User: I have two sequences, a target and a small 70-residue binder made to sit on it. What is the target, and where does the binder sit?
Target: MKIHEVMTELELMGTEQTRKIYRNHGCKGPLFGVKIGDLKKLVKKIKKDHELGLELFKTGNYDAMYLAHYIVEPKKMTKALLDEWLFATTGYMINEYAVSNVAAESSVALPCIHDWIKAEGEDNGYKRAAAYSTYANYISVTPNEQLDMDEIRQLINHIKENIHDEENRVRYTMNNFVISVGAYIPTLSEEAIAIAEEIGKVNVYMGKTSCKVPVASESIMKIKDMGRLGKKRKKVIC
Starting binder: MDESLEELLERLANIPPDDKEKAEKVLDKIMENFGFGQIDNELELYLEELRRKGRGAEAENVKKLMSEVI

Predicted starting complex, target first:
Amino acid sequence: MKIHEVMTELELMGTEQTRKIYRNHGCKGPLFGVKIGDLKKLVKKIKKDHELGLELFKTGNYDAMYLAHYIVEPKKMTKALLDEWLFATTGYMINEYAVSNVAAESSVALPCIHDWIKAEGEDNGYKRAAAYSTYANYISVTPNEQLDMDEIRQLINHIKENIHDEENRVRYTMNNFVISVGAYIPTLSEEAIAIAEEIGKVNVYMGKTSCKVPVASESIMKIKDMGRLGKKRKKVIC
Amino acid sequence: MDESLEELLERLANIPPDDKEKAEKVLDKIMENFGFGQIDNELELYLEELRRKGRGAEAENVKKLMSEVI
Repeated sequence: MKIHEVMTELELMGTEQTRKIYRNHGCKGPLFGVKIGDLKKLVKKIKKDHELGLELFKTGNYDAMYLAHYIVEPKKMTKALLDEWLFATTGYMINEYAVSNVAAESSVALPCIHDWIKAEGEDNGYKRAAAYSTYANYISVTPNEQLDMDEIRQLINHIKENIHDEENRVRYTMNNFVISVGAYIPTLSEEAIAIAEEIGKVNVYMGKTSCKVPVASESIMKIKDMGRLGKKRKKVIC
Repeated sequence: MDESLEELLERLANIPPDDKEKAEKVLDKIMENFGFGQIDNELELYLEELRRKGRGAEAENVKKLMSEVI
């Protein structure tokens, strides 16, 4: 499909109800309001088309940017292009899921994580949030023998000391990182639970929504009780 | 080929509250295929849609079932 055909389909699928929902979740840029399930119908038709994905992201349209992350080829993404995508984000669904999921499957996942996590100040909170989301997803699909356990252990201790002083969305993705460490790395699960208990409840402003922030210790324990500790995913982009 | 999270949540919404075996199979499939942050985000988007469409009871049942796994 060509870019104009895709944008026309997105406009036709958009609804006022979905636009309102996305605005309440903090989307600040242009959008049609297309449900993720309806985007996935286009993904089934398009499959992979890297150049079309790049064109879609450049539109700055929220639905087009989210669609783009399904159809690009993550192994063709460069550090520079992912930095550009991150800079262009217009809401947490773009930087914490679309950009971060592509980064996690790319050949530059660790370079992205290490760079974005060091970005300082309030204005760079979205970069730190993306770093923790990317790393959580990278862990979920990477065999444990390939993970830097010392670095991961250092990060969960850093989170313990700093999470309540961080920017809003960074608090959310830091909390999610602790859950992911405890769930996917059985040798670190006991440490992650102990840190999560010290962290306690993490307050995050979730917008005009009824979203709740999981208590990380409870989440890890539920996964443990299910017998799912250490069970990796096959891929990040779903 | 694969079911979206929204499709799996809709299956969960349509399972009778007393059919725990069917619910657990759908929950297992969700947990096997999707990341925790994605689940949290897409669940809330789905629940908000259900409530806006007058399916509040189904929304609360789905929320309760999902709370058992995350």

Expert: The target is a DNA alkylation repair protein from Bacillota, a member of a family that removes damaged bases from DNA; the sequence may be one domain of it. The site is mostly helical. It mixes aromatic residues (Tyr22, Tyr66, Tyr92, Tyr97, Tyr172, Tyr184), greasy ones (Ile179, Ile223, Met226) and many positive charges, such as Lys35, Lys212, Lys222 and Arg228. The binder covers it mainly with its helix 3. Every structure and every binding outcome here is computed; no affinity has been measured.

User: Start with Q38Y in helix 3. What does Gln38 do, and what does the mutation change?

Expert: In the parent sequence, the side chain of binder Gln38 hydrogen-bonds to the backbone of target Cys238. With tyrosine there, predicted binding is unchanged, so the parent sequence stays as it was. Tyr38 lies against the target's Lys212, Val213 and Pro214, and its backbone hydrogen-bonds to Tyr172. The ring probably gains greasy surface in exchange for the lost polar contact, but the whole pose differs, so the comparison is loose.

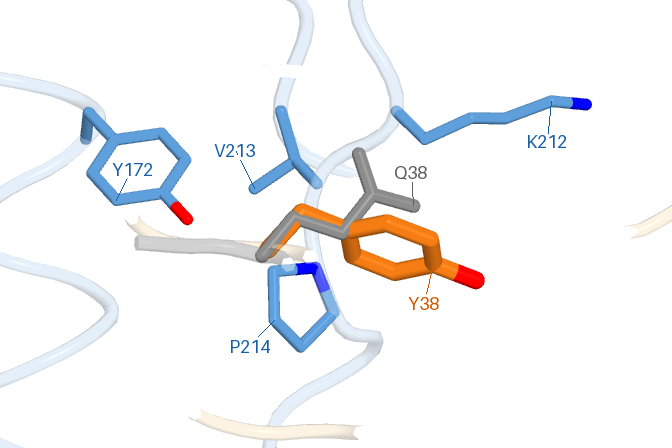
Q38Y, with the old side chain in gray, the new one in orange and the target's Tyr172, Lys212, Val213 and Pro214 in blue. Only one of the repeated predictions is pictured each time, with dashes for its possible hydrogen bonds; a bond that most other predictions lack is treated as absent in the text.

User: What about E48S together with I70M?

Expert: Glu48, in helix 3, rests on the target's Ile21 and hydrogen-bonds to His25. Ile70, at the binder's end, uses its backbone to hydrogen-bond to Lys222. Predicted binding is improved, and this design becomes the parent sequence. Ser48 makes no lasting contact, while the backbone of Met70 now reaches both Ser219 and Lys222. Nearby, binder Glu44 gains a hydrogen bond to His25, and Leu45 loses Met93. These contacts don't clearly explain the gain, and the two mutations can't be separated.

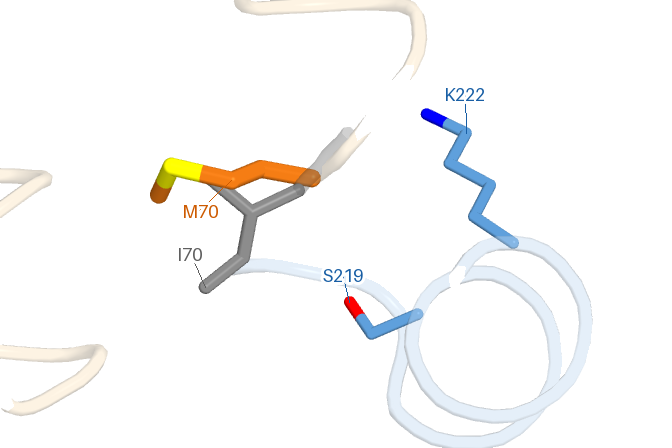
I70M beside the target's Ser219 and Lys222.

User: Now Q38L with V69F. What do those positions hold beforehand?

Expert: Gln38 still has its side-chain hydrogen bond to the backbone of Cys238, and Val69, in helix 4, rests against the target's Met226. Here predicted binding is strongly reduced, and the parent sequence is kept. The model settles on no reliable placement for this design, so there are no new contacts to interpret. Leucine can't replace glutamine's hydrogen bond, which may matter, but the larger Phe69 could equally be at fault.

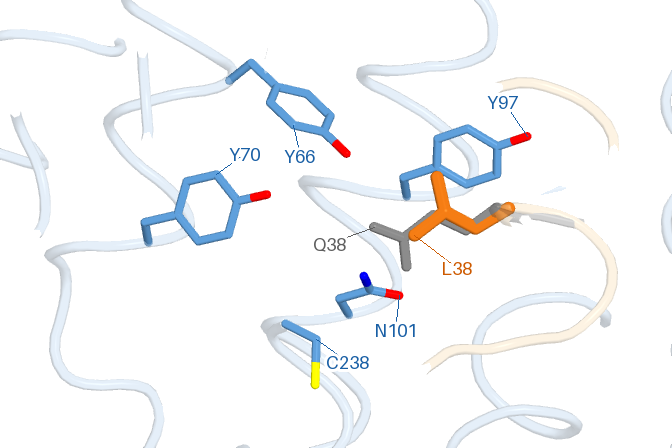
Q38L, laid onto the earlier pose, near the target's Tyr66, Tyr70, Tyr97, Asn101 and Cys238.

User: Take E49Y, a single mutation in helix 3. What is Glu49 doing?

Expert: It forms a salt bridge with the target's Lys35. Replacing it leaves predicted binding strongly reduced, and the parent sequence doesn't change. Again the model gives no trustworthy pose, so Tyr49's contacts are unknown. The likely reason is charge: tyrosine is neutral and can't pair with Lys35 as glutamate does.

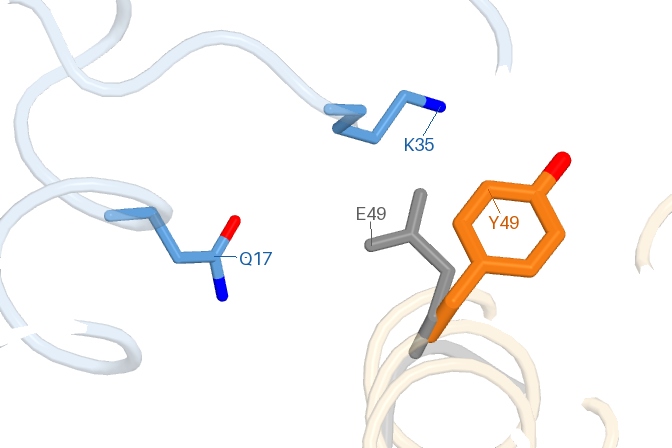
E49Y near the target's Gln17 and Lys35.

User: And E32W, in helix 2?

Expert: Glu32 sits at the rim, making only light contact with the target's Arg228 and Arg233. The mutation is costly in the model: predicted binding is strongly reduced, and the parent sequence stands. No dependable pose comes out for Trp32. One plausible reason is the loss of a negative charge beside two arginines, though tryptophan's bulk could also be a problem.

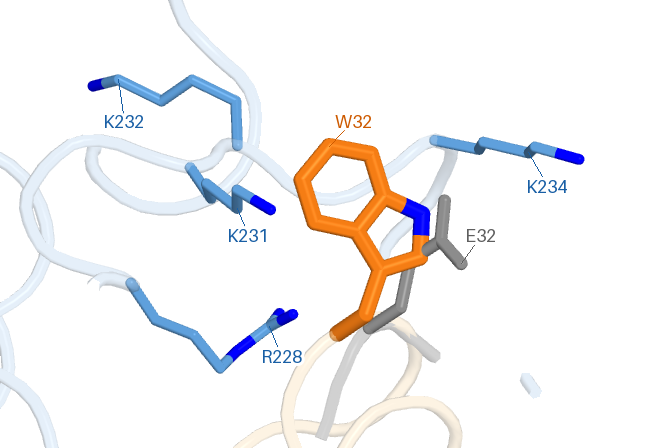
E32W near the target's Arg228, Lys231, Lys232 and Lys234.

User: How does E68I in helix 4 fare?

Expert: Glu68 only grazes the target's Lys222. As isoleucine, it gives improved predicted binding, and the design is carried forward as the parent sequence. Ile68 still touches Lys222 lightly and now Met226 as well. A greasy side chain suits methionine better than a charged one does, but contacts this slight explain little of the gain.

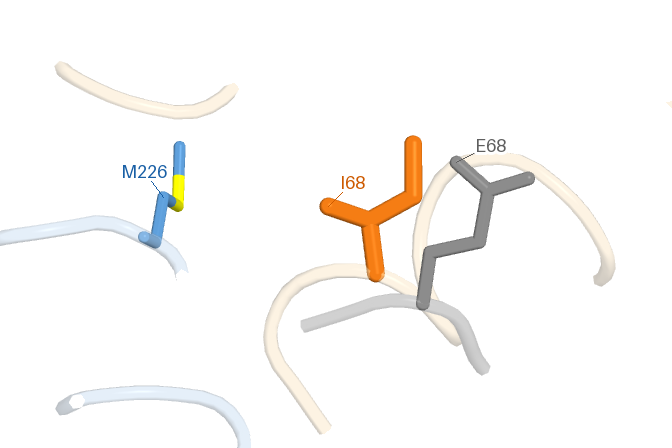
E68I beside the target's Met226.

User: Next, Q38P and R52V together, both in helix 3.

Expert: Gln38 holds the backbone of Cys238 through its side chain, while Arg52 lies along the target's Gln17 and hydrogen-bonds to it. Predicted binding is reduced, so the parent sequence is retained. Pro38 sits against Tyr97, and Val52 has no lasting contact. Elsewhere, binder Ser4 loses Lys40, Asn41 loses its hydrogen bond to Tyr92, and Val69 loses Met226, although Met31 gains Met226. Proline fits poorly within a helix, which may explain the spread of losses, but R52V shares the blame.

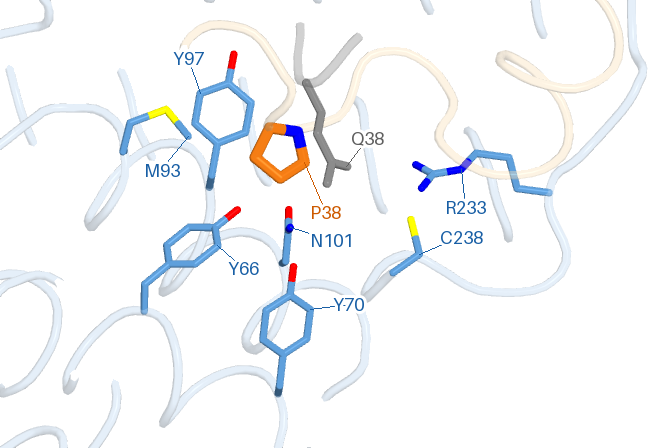
Q38P near the target's Tyr66, Tyr70, Met93, Tyr97, Asn101, Arg233 and Cys238.

User: What happens with E42I? It looks like a greasy swap.

Expert: Glu42, in helix 3, already lies against a greasy target residue, Ile36. Even so, predicted binding is strongly reduced by this one mutation, and the parent sequence remains. Ile42 keeps the contact with Ile36. The changes are elsewhere: binder Gln38 leaves the backbone of Cys238 for Arg233 and the backbone of Val236, and Ser4 loses Lys40. The contacts don't account for so large a drop.

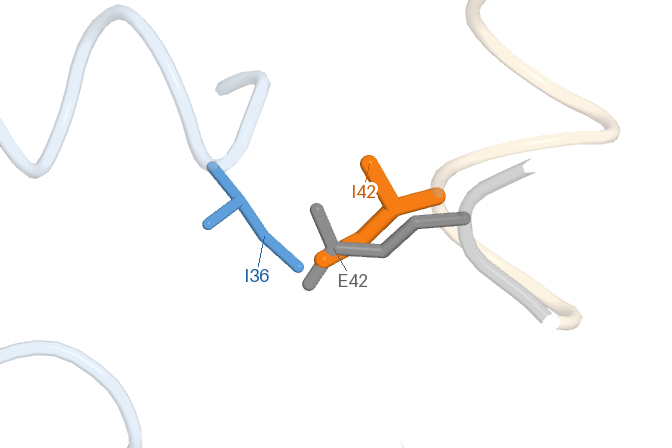
E42I beside the target's Ile36.

User: Now three at once: M31L, N41F and V69I.

Expert: Met31, in helix 2, rests on the target's Arg228. Asn41, in helix 3, hydrogen-bonds to Tyr92 and lies against Tyr97. Val69 covers Met226. With all three changed, predicted binding is improved, and the result is the new parent sequence. Leu31 now meets Ile223 and Met226 as well as Arg228, and Ile69 keeps Met226. Phe41 reaches Tyr22, His25, Ile36, Met93 and Tyr97. An aromatic ring among aromatic and greasy neighbors probably helps, but the design doesn't isolate it from the other two mutations.

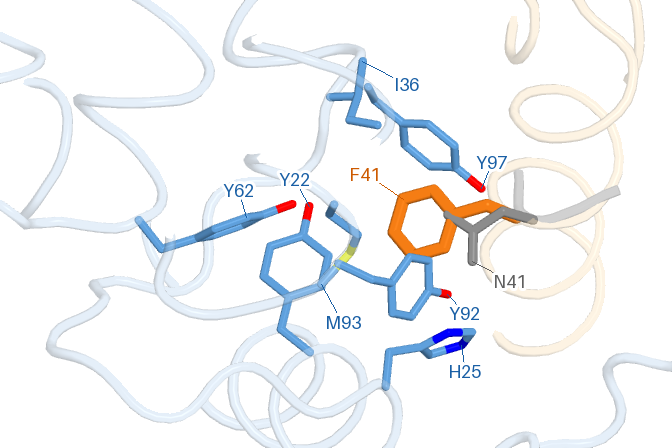
N41F among the target's Tyr22, His25, Ile36, Tyr62, Tyr92, Met93 and Tyr97.

User: Consider E24K with R52M. What are the old residues touching?

Expert: Glu24, in helix 2, has no lasting contact, and Arg52 lies against the target's Gln17. The pair gives improved predicted binding and moves into the parent sequence. Lys24 now rests on Met226, and Met52 keeps Gln17. Binder Glu49 also packs more closely against Lys35, while Leu31 loses Met226. Methionine may suit position 52 because it keeps the contact without adding positive charge to a lysine-rich surface. How much each mutation contributes is unknown.

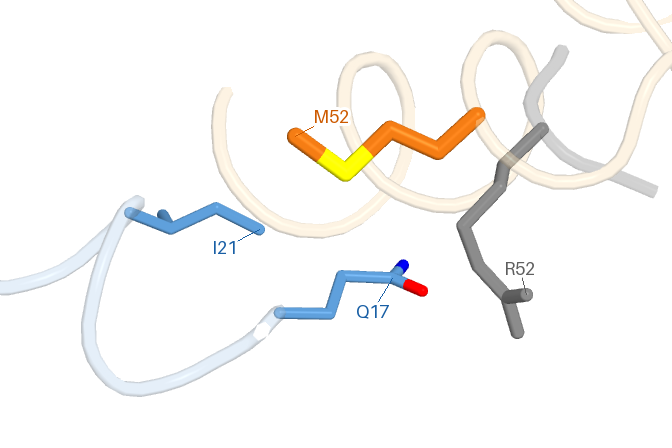
R52M near the target's Gln17 and Ile21.

User: Does G37R change anything? Glycine has no side chain to lose.

Expert: Gly37, in helix 3, contributes through its backbone, which hydrogen-bonds to the target's Tyr97. Predicted binding is unchanged with arginine, and the parent sequence stays in place. Arg37 keeps that backbone bond, adds a side-chain hydrogen bond to the backbone of Glu96, and lies along Tyr97, Ser133, Tyr172 and Asn176. Meanwhile binder Asp40 loses its hydrogen bond to Tyr172, and Phe41 loses Tyr97. The new contacts are probably offset by those losses.

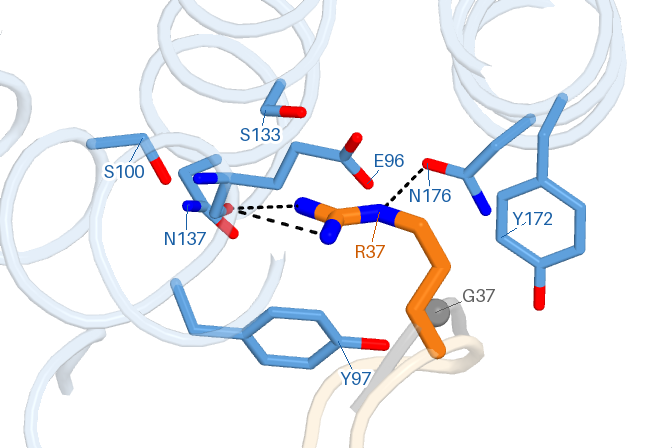
G37R near the target's Glu96, Tyr97, Ser100, Ser133, Asn137, Tyr172 and Asn176.

User: Try S48P and S67V together.

Expert: Ser48, in helix 3, touches the target's Ile21 only lightly. Ser67, in helix 4, hydrogen-bonds to Lys222 through its backbone. Predicted binding is strongly reduced, and the parent sequence is unaltered. Val67 keeps the backbone bond, Pro48 has no lasting contact, and Leu31 even regains Met226. The contacts at the interface therefore explain little. A proline disturbing helix 3 is a reasonable suspicion, but S67V isn't ruled out.

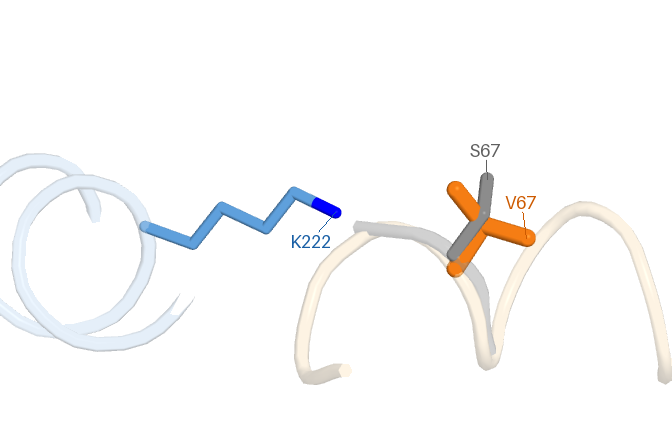
S67V beside the target's Lys222.

User: What about F36Q with E44Q?

Expert: Both sit in helix 3. Phe36 fills a greasy patch formed by the target's Ile179, Ala183, Tyr184 and Ile223. Glu44 lies against Thr209, Ser210 and Cys211, and hydrogen-bonds to both the side chain and backbone of Ser210. With two glutamines, predicted binding is reduced, and the parent sequence holds. Gln36 only brushes Asn176 and Pro214, and Gln44 keeps just Cys211. Losing the ring from a greasy patch is a likely cause, though E44Q gives up contacts too.

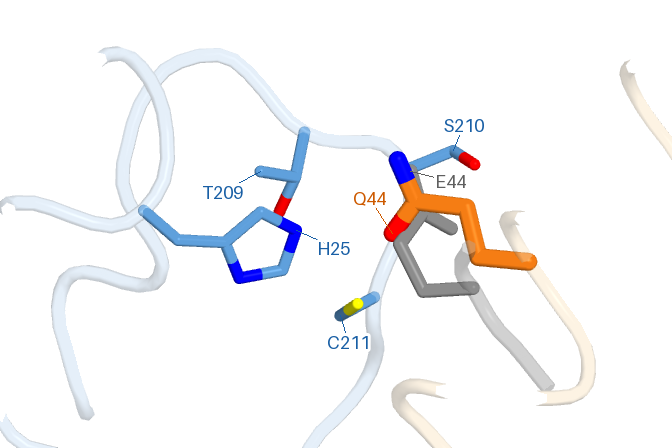
E44Q near the target's His25, Thr209, Ser210 and Cys211.

User: Position 44 again, this time E44I, alongside D40F.

Expert: Glu44 has the same contacts as before, and Asp40, also in helix 3, hydrogen-bonds to the target's Tyr172. Predicted binding is improved, and this design becomes the parent sequence. Phe40 spreads over Tyr172, Met206, Cys211, Lys212, Val213 and Pro214. Ile44 gives up Ser210 but meets Met206, Thr209 and Cys211. Binder Gln38 switches its hydrogen bond from the backbone of Cys238 to Tyr66, and Glu32 loses Lys234. The added greasy surface probably outweighs the lost polar contacts, with credit shared between the two mutations.

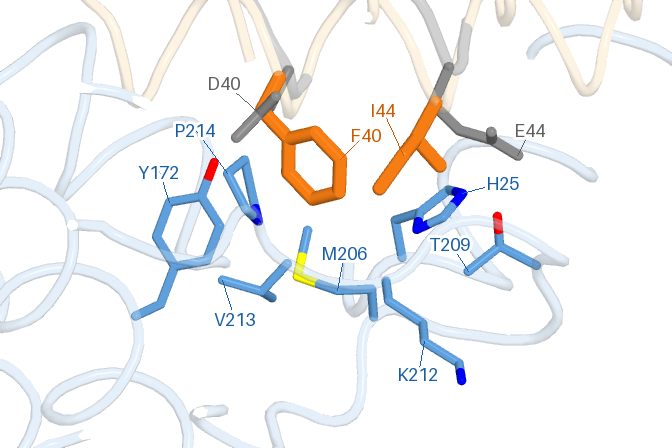
D40F and E44I near the target's His25, Tyr172, Met206, Thr209, Lys212, Val213 and Pro214.

User: And L31M with K53E?

Expert: Leu31 rests on the target's Ile223 and Arg228. Lys53, in helix 3, lies against Gln17, with its positive charge uncomfortably near Lys35. The outcome is level: predicted binding is unchanged, and the parent sequence isn't replaced. Met31 trades Ile223 for Met226 and keeps Arg228, while Glu53 hydrogen-bonds to Gln17. Binder Phe36 loses Ser180, and Phe40 loses Met206. Leucine and methionine are similar in size and greasiness, which may be why little shifts at 31.

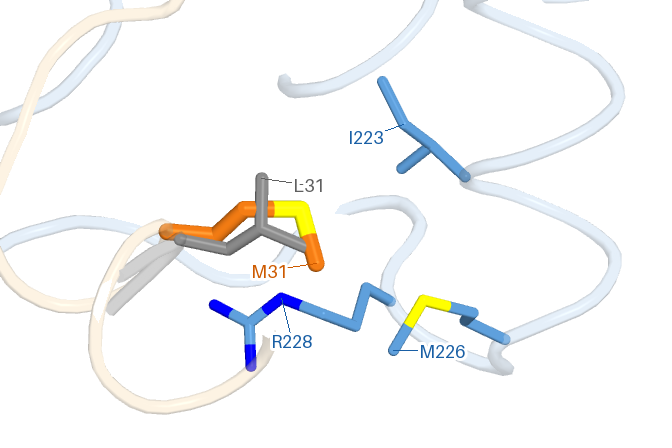
L31M near the target's Ile223, Met226 and Arg228.

User: What do E6D, L31K and M52P do together?

Expert: Glu6, in helix 1, forms a salt bridge with the target's Lys35. Leu31 covers Ile223 and Arg228, and Met52 covers Gln17 and Ile21. Predicted binding is reduced, and the parent sequence is kept. Asp6 hydrogen-bonds to the backbone of Gly37 instead of pairing with Lys35. Lys31 still meets Ile223 and Arg228, but Pro52 only skims Gln17. Elsewhere, Lys24 loses Met226 and Asp28 loses its salt bridge with Arg228. A positive charge placed beside Arg228 may contribute, but three mutations arrive together.

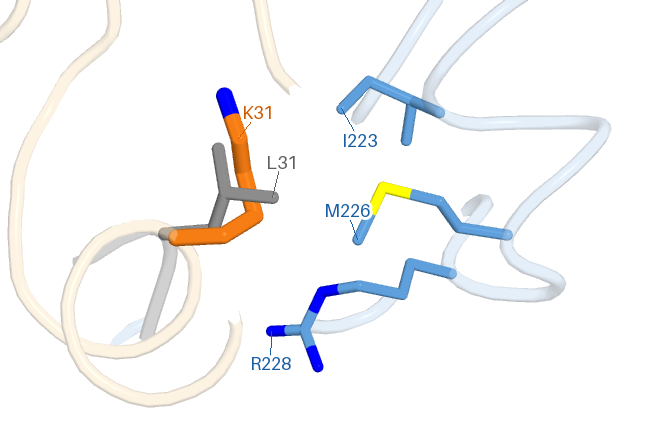
L31K near the target's Ile223, Met226 and Arg228.

User: So which sequence comes out best overall?

Expert: The best is the design that gained D40F and E44I. It also carries E48S, I70M, E68I, M31L, N41F, V69I, E24K and R52M, and its predicted binding is greatly improved over the starting binder.
Best binder: MDESLEELLERLANIPPDDKEKAKKVLDKILENFGFGQIFFELILYLSELRMKGRGAEAENVKKLMSIIM

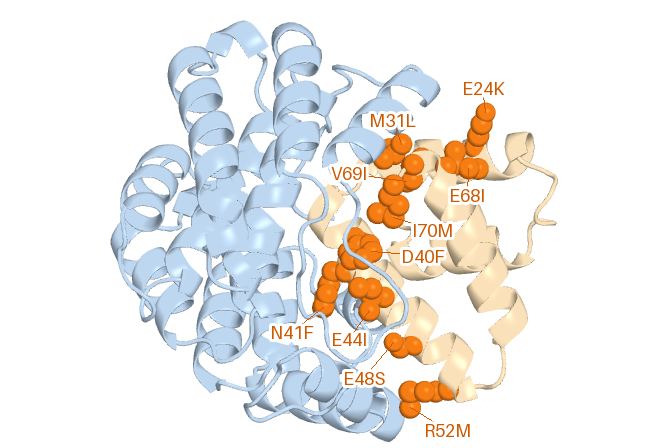
The whole complex, with the target in pale blue, the binder in pale orange and the side chains that differ from the start as orange spheres.

User: What does this target want from a binder, then?

Expert: The predictions favor a helix 3 that is greasy along its center and acidic where it meets lysine. Phe36 fills the patch around Ile179, Tyr184 and Ile223. Phe40 covers Tyr172 through Pro214, Phe41 sits among the aromatics near Tyr97, and Ile44 meets Met206 and Cys211. These roles come from paired or grouped mutations, so no single residue has proven its share.

The acids have clearer support. Changing Glu49, which faces Lys35, is severely harmful on its own in the predictions, and so is changing Glu32 near the arginines. Glu42 also looks worth keeping, though its contacts don't show why. Glu6 pairs with Lys35 too, but E6D is tested only in company.

Around Met226, greasy residues serve well: Ile68, supported on its own, and Ile69. Position 31 seems to accept leucine or methionine; lysine appears only in a weaker design. Met52 suits the area near Gln17 and Ile21. At 38, glutamine or tyrosine is tolerated, while leucine and proline occur only in designs that do worse. Gly37 works through its backbone, and arginine there brings no gain.

What to avoid is proline within helix 3: each design that has one, at 38, 48 or 52, is predicted to bind less well, though always with other mutations present. Nor is "greasier is better" a safe rule, because E42I fails in the model while keeping its contact. The better guide is to match each side chain to its neighbors: rings and greasy chains against the greasy patches, acids against the lysines and arginines.